The target is an exonuclease from Pelagibaculum spongiae.

Target sequence: MALRLLLIDLECTCCDMQSIPRESMEMIEIGAVVGELSESQFKTIDICQLYIQPEDYPQLTAFCTELTGISQLQVDAAEKLPAVLLEFAKWLDEVRPQAWGSWGKFDLRHFTFEVESKRLENPLINLQHFNIKQLFSRIHKHRVGLARAVMMSKLEFVGRHHSGVDDARNIANILAHDLKLRQAVLKRAV

Starting minibinder sequence: VSRRRVREARAAVEASGLNQSILLPADFDENHRPVNPVIARAVERHGVSGDDAFIASQALEDELDD

The predicted pose of the binder on its target:
């Protein structure tokens, strides 16, 4: 059995102070990896990285830039969410994932919330979602963050943590290493 | 983790002024210490224990589940 699985990590506007409440966070990076998942492997097919210009809070906080590595120049040069979603949807039509996953539920909840609150079409709406962190935790009996999960899998973390595309690549690497995790996803695919 | 402990952790984070929205379980290790230096500095600057920050992050993630 094979499953074409899309892995997504989002980065959003944020601040450790109260200047950007949860409901006002805006996506500034979509990092995505699509691969073929089977019991024997996870084989990457393609990668997509899209930056997004935030609209409600167009100026990134110093905290956000430090956490994500995303600069004001990068977001200022990017398209706004409506155009980025059309570009993302076009890429999804090319790679044709059957399902998607993320490390935890934040990415599912926030993507859905922001897209719908801005009255845009959700290109992920019909794809089954997998909380890969939850599956990993059930198998290994530990709730851990992505960096720790990479270490537990005896892998080296690729790239920068809190880079959307690099975080998505590290999730893919865990899937490639972990047979029980691949089996757990395949068993639950509809 | 008890409901009382969750309420205590969330109250401590709220009282500190630290924005709970930046606290993700993914950023903590098994001992509830932040593994990201930016998150660690923010938690320390606001005077929140790693345990309180992690428990609050878990509670927020659980709310997002349903």
């Amino acid at each position: 059995m094979a499953l074409r699985l899309l892995l997504i990590d989002l980065e959003c506007t944020c601040c450790d102070m109260q200047s950007i409440p949860r409901e006002s966070m805006e996506m500034i990076e979509i990092g995505a990896v699509v691969g073929e998942l089977s019991e024997s492997q996870f084989k990457t097919i393609d990668i997509c990285q899209l930056y997004i210009q935030p609209e409600d809070y167009p100026q990134l906080t110093a905290f956000c830039t430090e956490l994500t590595g995303i600069s004001q120049l990068q977001v200022d040069a990017a398209e706004k969410l409506p155009a980025v979603l059309l570009e993302f949807a076009k890429w999804l039509d090319e790679v044709r994932p059957q399902a998607w996953g993320s490390w935890g539920k934040f990415d599912l909840r926030h993507f859905t919330f922001e897209v719908e609150s801005k009255r845009l079409e959700n290109p992920l709406i019909n794809l089954q979602h997998f909380n890969i962190k939850q599956l990993f935790s059930r198998i290994h009996k530990h709730r851990v963050g992505l960096a720790r999960a990479v270490m537990m899998s005896k892998l080296e973390f690729v790239g920068r943590h809190h880079s959307g595309v690099d975080d998505a690549r590290n999730i893919a690497n865990i899937l490639a290493h972990d047979l029980k995790l691949r089996q757990a996803v395949l068993k639950r695919a509809v | 983790v008890s409901r009382r402990r969750v309420r205590e952790a969330r109250a401590a984070v709220e009282a500190s002024g630290l924005n709970q929205s930046i606290l993700l379980p993914a950023d903590f290790d098994e001992n509830h210490r932040p593994v990201n230096p930016v998150i660690a500095r923010a938690v320390e600057r606001h005077g929140v224990s790693g345990d309180d920050a992690f428990i609050a992050s878990q509670a927020l993630e659980d709310e997002l589940d349903d």

All structures, and every gain, loss or tie in binding, were computed rather than measured.

## Design 1: L64D

Versus the starting binder, the first baseline, L64D was predicted to be the weaker binder. In the binder's fourth helix, L64 had rested against target R22 and R109, with a backbone hydrogen bond to R109. Aspartate held no lasting contact, suggesting that nonpolar bulk suited these arginines better than an opposite charge. The mutation was discarded.

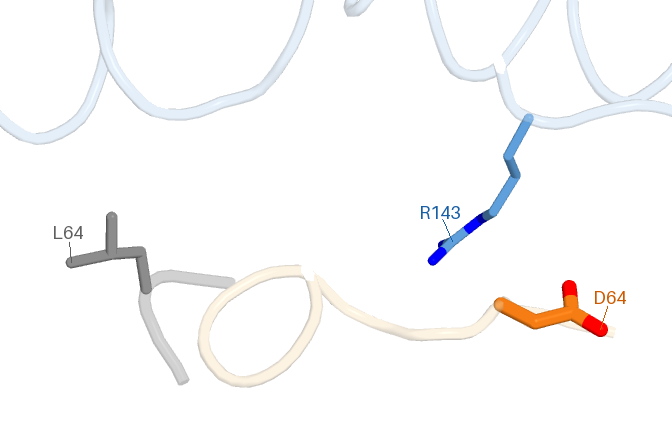
L64D near target R143, with the old binder overlaid on the new pose (old side chain gray, new orange, target blue). These views use one predicted model apiece and draw its polar contacts as dashes; the text counts only contacts that most of the models share.

## Design 2: E44R

With E44R, the target was expected to find the binder an essentially unchanged partner. Neither glutamate nor arginine at this third-helix position steadily engaged the target, which probably made the charge reversal harmless. The baseline kept E44.

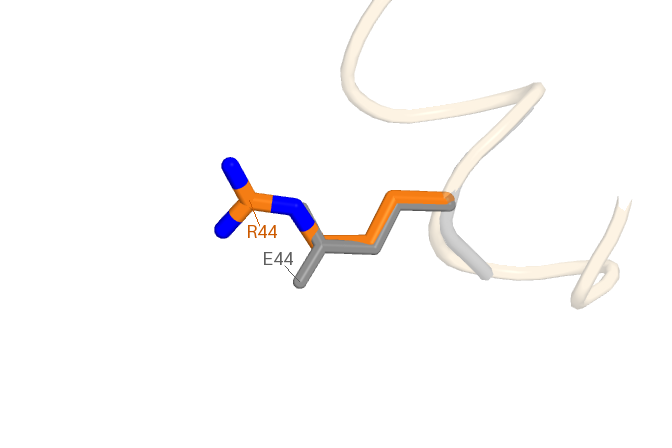
E44R, with no target residue close enough to draw.

## Design 3: V38L

V38L was a predicted setback. The valine, in the third helix, had nestled against target F63, E66 and L67, whereas the leucine variant could not be placed reliably. The patch may have lacked room for a longer side chain, and valine stayed.

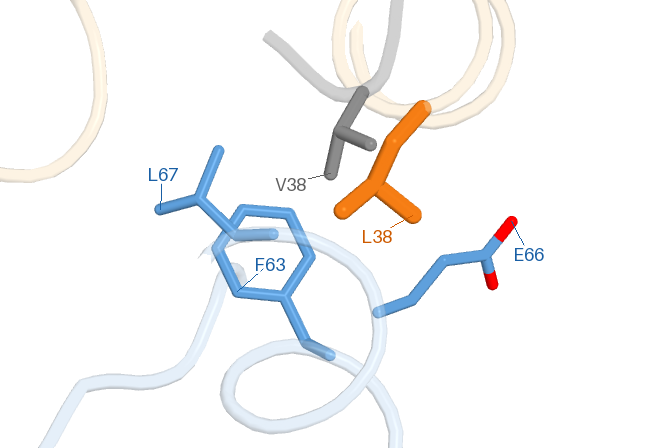
V38L beside target F63, E66 and L67.

## Design 4: N19D

N19D was modelled as an impairment. From a binder loop, N19 had hydrogen-bonded to the backbone of target C15, M17 and I20. Aspartate lost these bonds, probably because it cannot donate hydrogen bonds to backbone carbonyls. The main-chain bond to target D16 survived, but binder G17 lost its bond to target Q18.

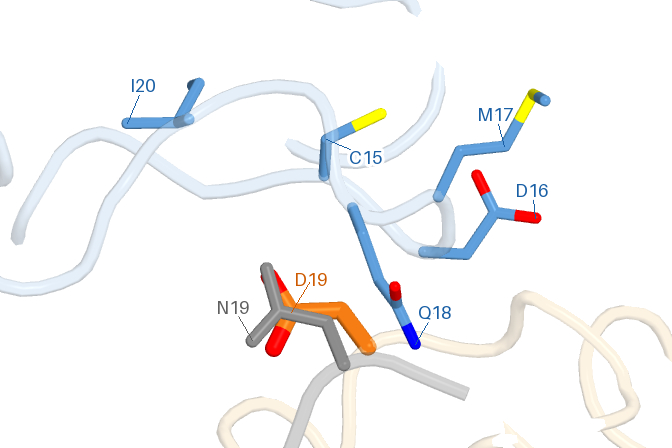
N19D among target C15, D16, M17, Q18 and I20.

## Design 5: S21Q/E30Y

The binding prediction for S21Q/E30Y was a loss. Glutamine in the second helix touched target R22 as serine had, and the loop tyrosine lay against target R148, which glutamate had only grazed. However, hydrogen bonds from binder G17 to target Q18 and binder N19 to target I20 disappeared. Neither mutation could be blamed alone.

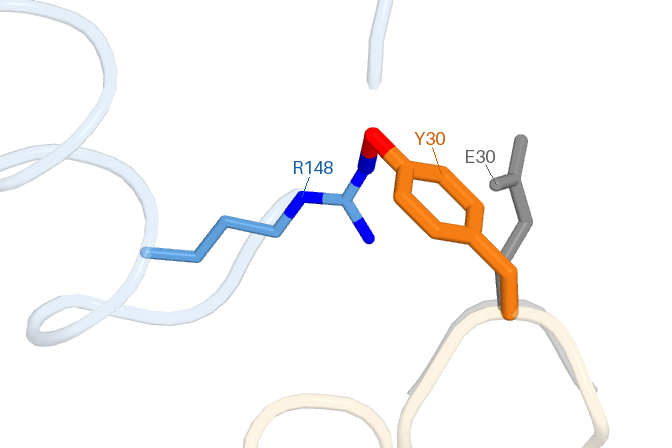
E30Y beside target R148, with the old binder overlaid on the new pose.

## Design 6: D65N

Versus the baseline, D65N was predicted to be the stronger binder. At this fourth-helix position, simple packing against target K105 gave way to a backbone hydrogen bond with it. The neutral amide may have let the helix end settle more favorably, although the contacts did not establish why. D65N became the baseline.

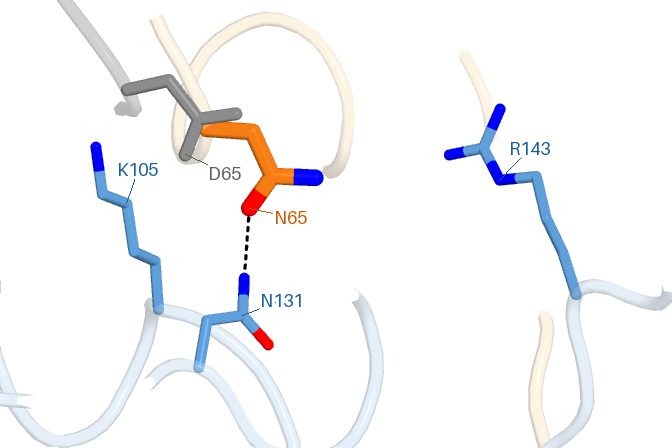
D65N near target K105, N131 and R143.

## Design 7: I22F/R41Y

Introducing I22F/R41Y was expected to make the binder a far looser partner. Binder I22, in the second helix, had contacted target D16 and F63, while R41, in the third, had formed a salt bridge with target E66. No reliable complex emerged. Crowding by phenylalanine and loss of the charge pair were both plausible causes.

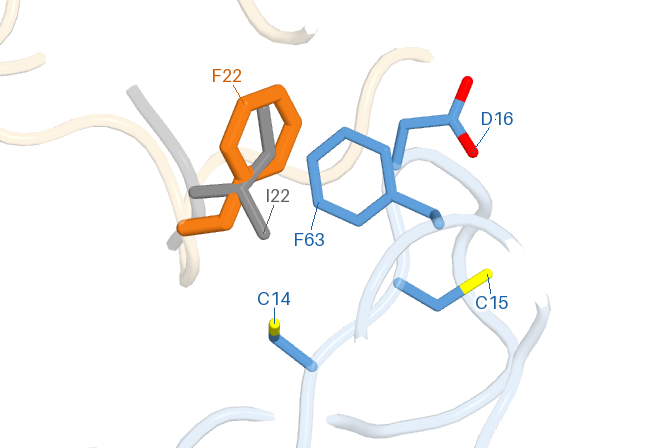
I22F near target C14, C15, D16 and F63.

## Design 8: E30R/N65D

E30R/N65D was computed to be a setback. In the baseline, binder E30 formed a salt bridge with target R148, and arginine put like charges together instead. N65D undid the earlier favorable mutation, although this aspartate hydrogen-bonded to target K105 and N131. Either change could have contributed.

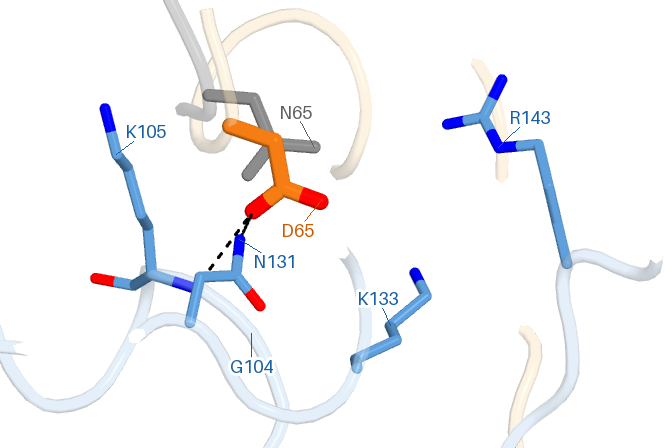
N65D near target G104, K105, N131, K133 and R143.

## Design 9: L64E

For L64E, the prediction was impaired binding. Glutamate formed salt bridges with target R22 and R109 but gave up leucine's contact with target F106. Elsewhere, binder A26 and I39 lost contact with target G145 and F63, respectively. As with L64D, an acid apparently could not replace hydrophobic packing.

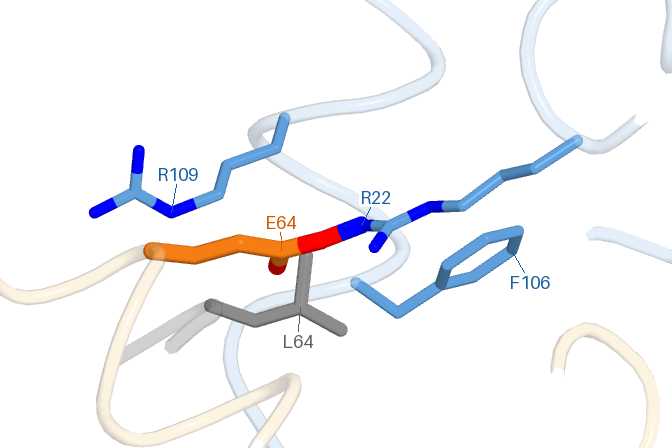
L64E among target R22, F106 and R109.

## Design 10: P25F/D51E

The predicted result of P25F/D51E was a large gain. In the second helix, proline had made no steady target contact, whereas phenylalanine reached target M25 and F106. Neighboring binder L24 gained contacts with target R22 and F106, and binder D27 shifted its hydrogen bond from target H162 to the G145 backbone.

Binder position 51, in the fourth helix, had no lasting target contact with either acid. Added hydrophobic burial around F25 was therefore the likelier explanation, although neither mutation was tested alone. Both joined D65N in the baseline.

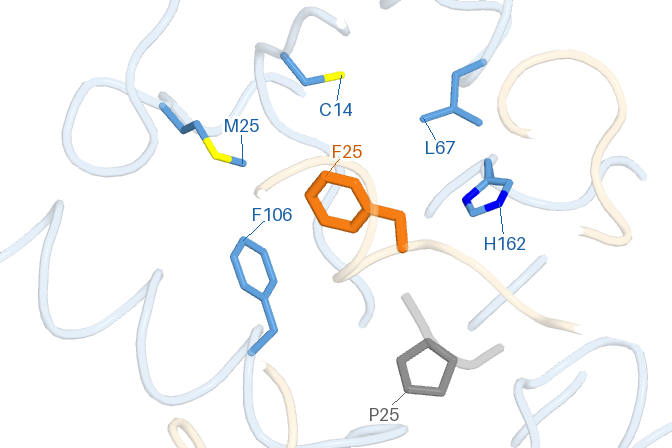
P25F near target C14, M25, L67, F106 and H162, with the old binder overlaid on the new pose.

## Design 11: N19R

Against the new baseline, N19R was modelled as the weaker binder. Arginine kept bonds to the backbone of target M17 and I20 and added others to Q18, but lost that to C15. Binder L18 also lost its bond to target Q18. Together with N19D, this suggested that the target loop preferred a compact, neutral amide.

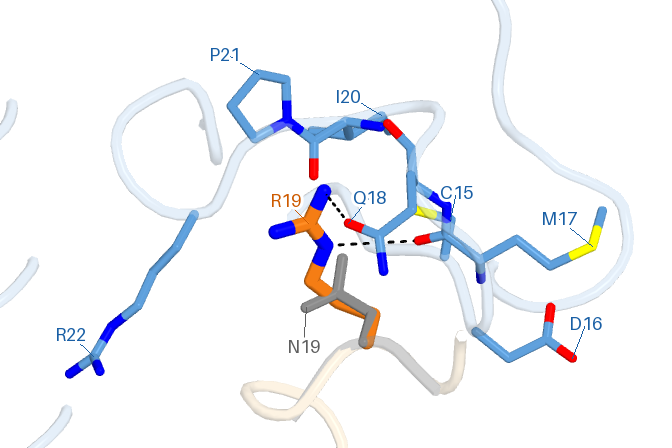
N19R along target C15 to Q18 and I20 to R22.

## Design 12: L18M/I39N

With L18M/I39N, the target was expected to find the binder a looser partner. Methionine preserved the binder loop's backbone bond to target Q18. In the third helix, however, asparagine only brushed target L67, against which isoleucine had packed, and binder D27 and F28 lost hydrogen bonds to target R148. A polar group probably suited the hydrophobic patch poorly, though its effect was not isolated.

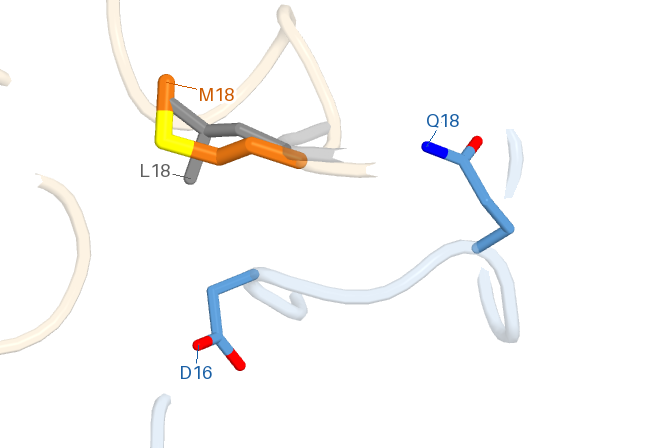
L18M beside target D16 and Q18.

## Design 13: L18A/I39L

L18A/I39L was predicted to be a setback. Alanine retained the backbone bond to target Q18, and leucine touched target F63 as well as L67. Binder F25 also gained packing, but N19 lost its hydrogen bond to target C15, and binder S21 left target R22. These mixed changes gave no clear explanation.

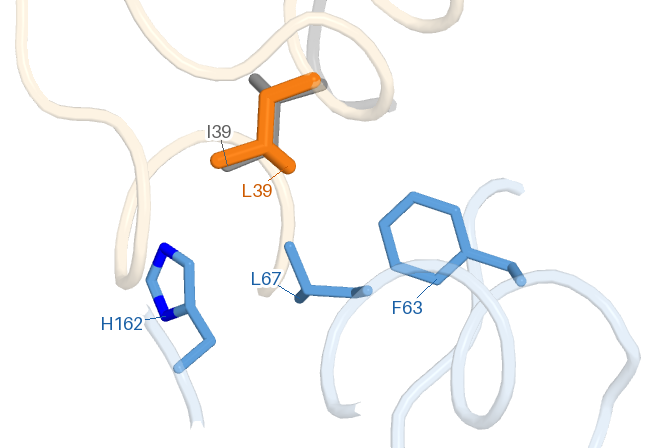
I39L near target F63, L67 and H162.

## Design 14: G17R

G17R was computed to be roughly a wash. This loop position bonded to target Q18 through its backbone, which arginine did too, so the side chain apparently mattered little. The baseline kept glycine.

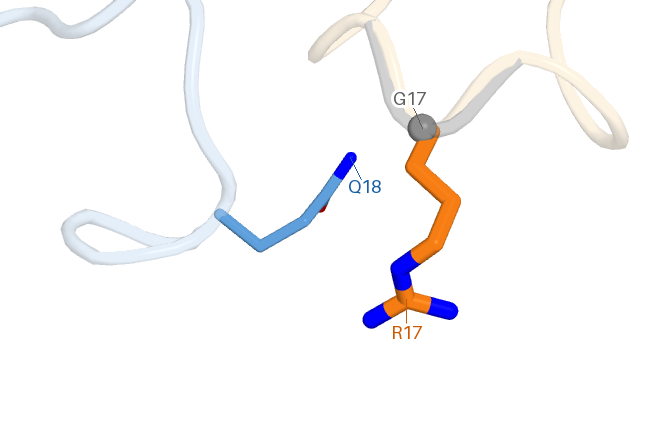
G17R beside target Q18.

## Design 15: L64T/N65S

The binding prediction for L64T/N65S was a loss. Threonine still touched target R109 but lacked leucine's backbone bond to it and its packing against target K105 and F106. Serine lost the hydrogen bond that asparagine made to target N131 in this baseline. Together, the smaller side chains seemed to loosen the end of the fourth helix.

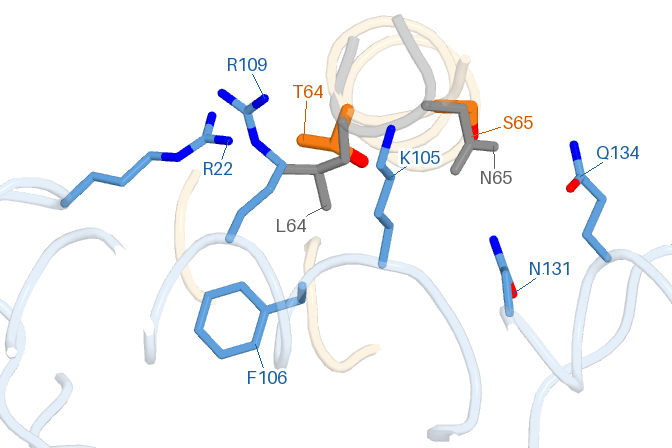
L64T/N65S near target R22, K105, F106, R109, N131 and Q134.

## Design 16: D27H

Versus the baseline, D27H was predicted to bind more weakly. The loop aspartate had hydrogen-bonded to the backbone of target G145 and R148. Histidine merely leaned on G145, and binder F28 lost its backbone bond to target R148. A small carboxylate was probably the better acceptor for backbone NH groups.

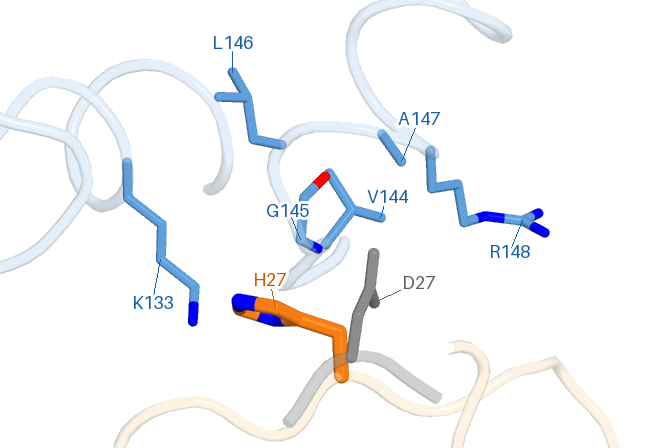
D27H near target K133 and V144 to R148.

## Design 17: A42W/Q58R

Introducing A42W/Q58R was expected to make the binder a much looser partner. In the third helix, tryptophan kept alanine's contacts with target D16 and F63 and added a hydrogen bond to E66. In the fourth, arginine replaced glutamine's packing and backbone bond to target R143 with a close approach of like charges. Binder N19 also lost its bond to target C15. Repulsion, added bulk or both may have been responsible.

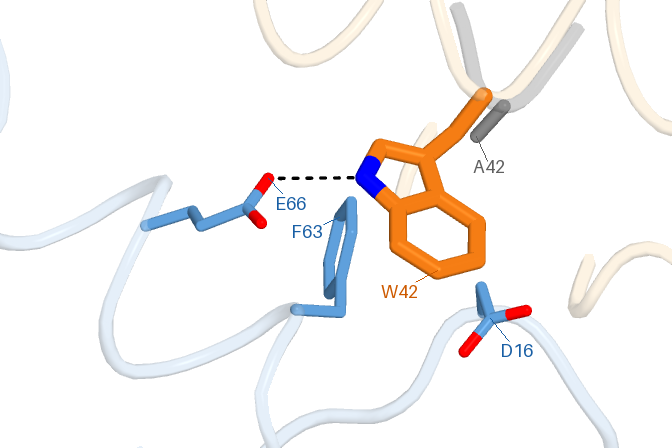
A42W beside target D16, F63 and E66.

## The final design

The best design was Design 10, which carried P25F/D51E/D65N relative to the start and was predicted to bind far better.

Final sequence: VSRRRVREARAAVEASGLNQSILLFADFDENHRPVNPVIARAVERHGVSGEDAFIASQALEDELND

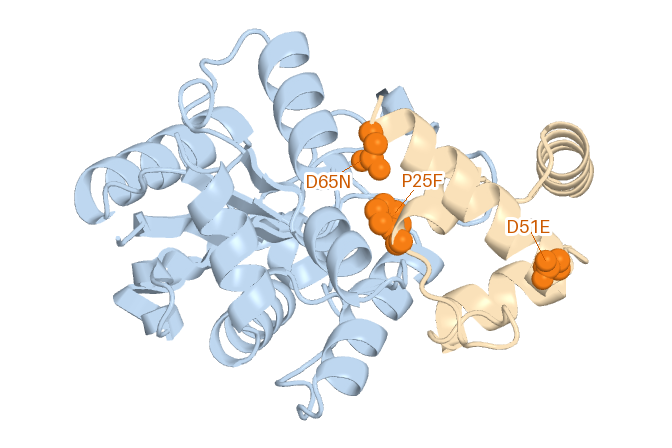
The final complex, with the target pale blue, the binder pale orange and side chains that differ from the start as orange spheres.

The predictions favored hydrophobic binder residues on the target's nonpolar surfaces: L24, an aromatic F25 and L64 around target F106, and I22, V38 and I39 across target F63 and L67. Against the target's backbone, they favored compact polar groups, namely an amide at binder position 19 and a carboxylate at 27. Asparagine was preferred to aspartate at 65. Complementary charges completed the modelled interface, with binder R41 and R45 meeting target E66 and D16, and binder E61 and D62 facing the basic patch of target K133 and R143.

The predictions disfavored acids at binder position 64, leucine at 38, histidine at 27 and either charge at 19. Less certainly, because the evidence came from paired mutations, they argued against large aromatics at 22, 41 and 42, a polar residue at 39, and arginines facing target R143 or R148.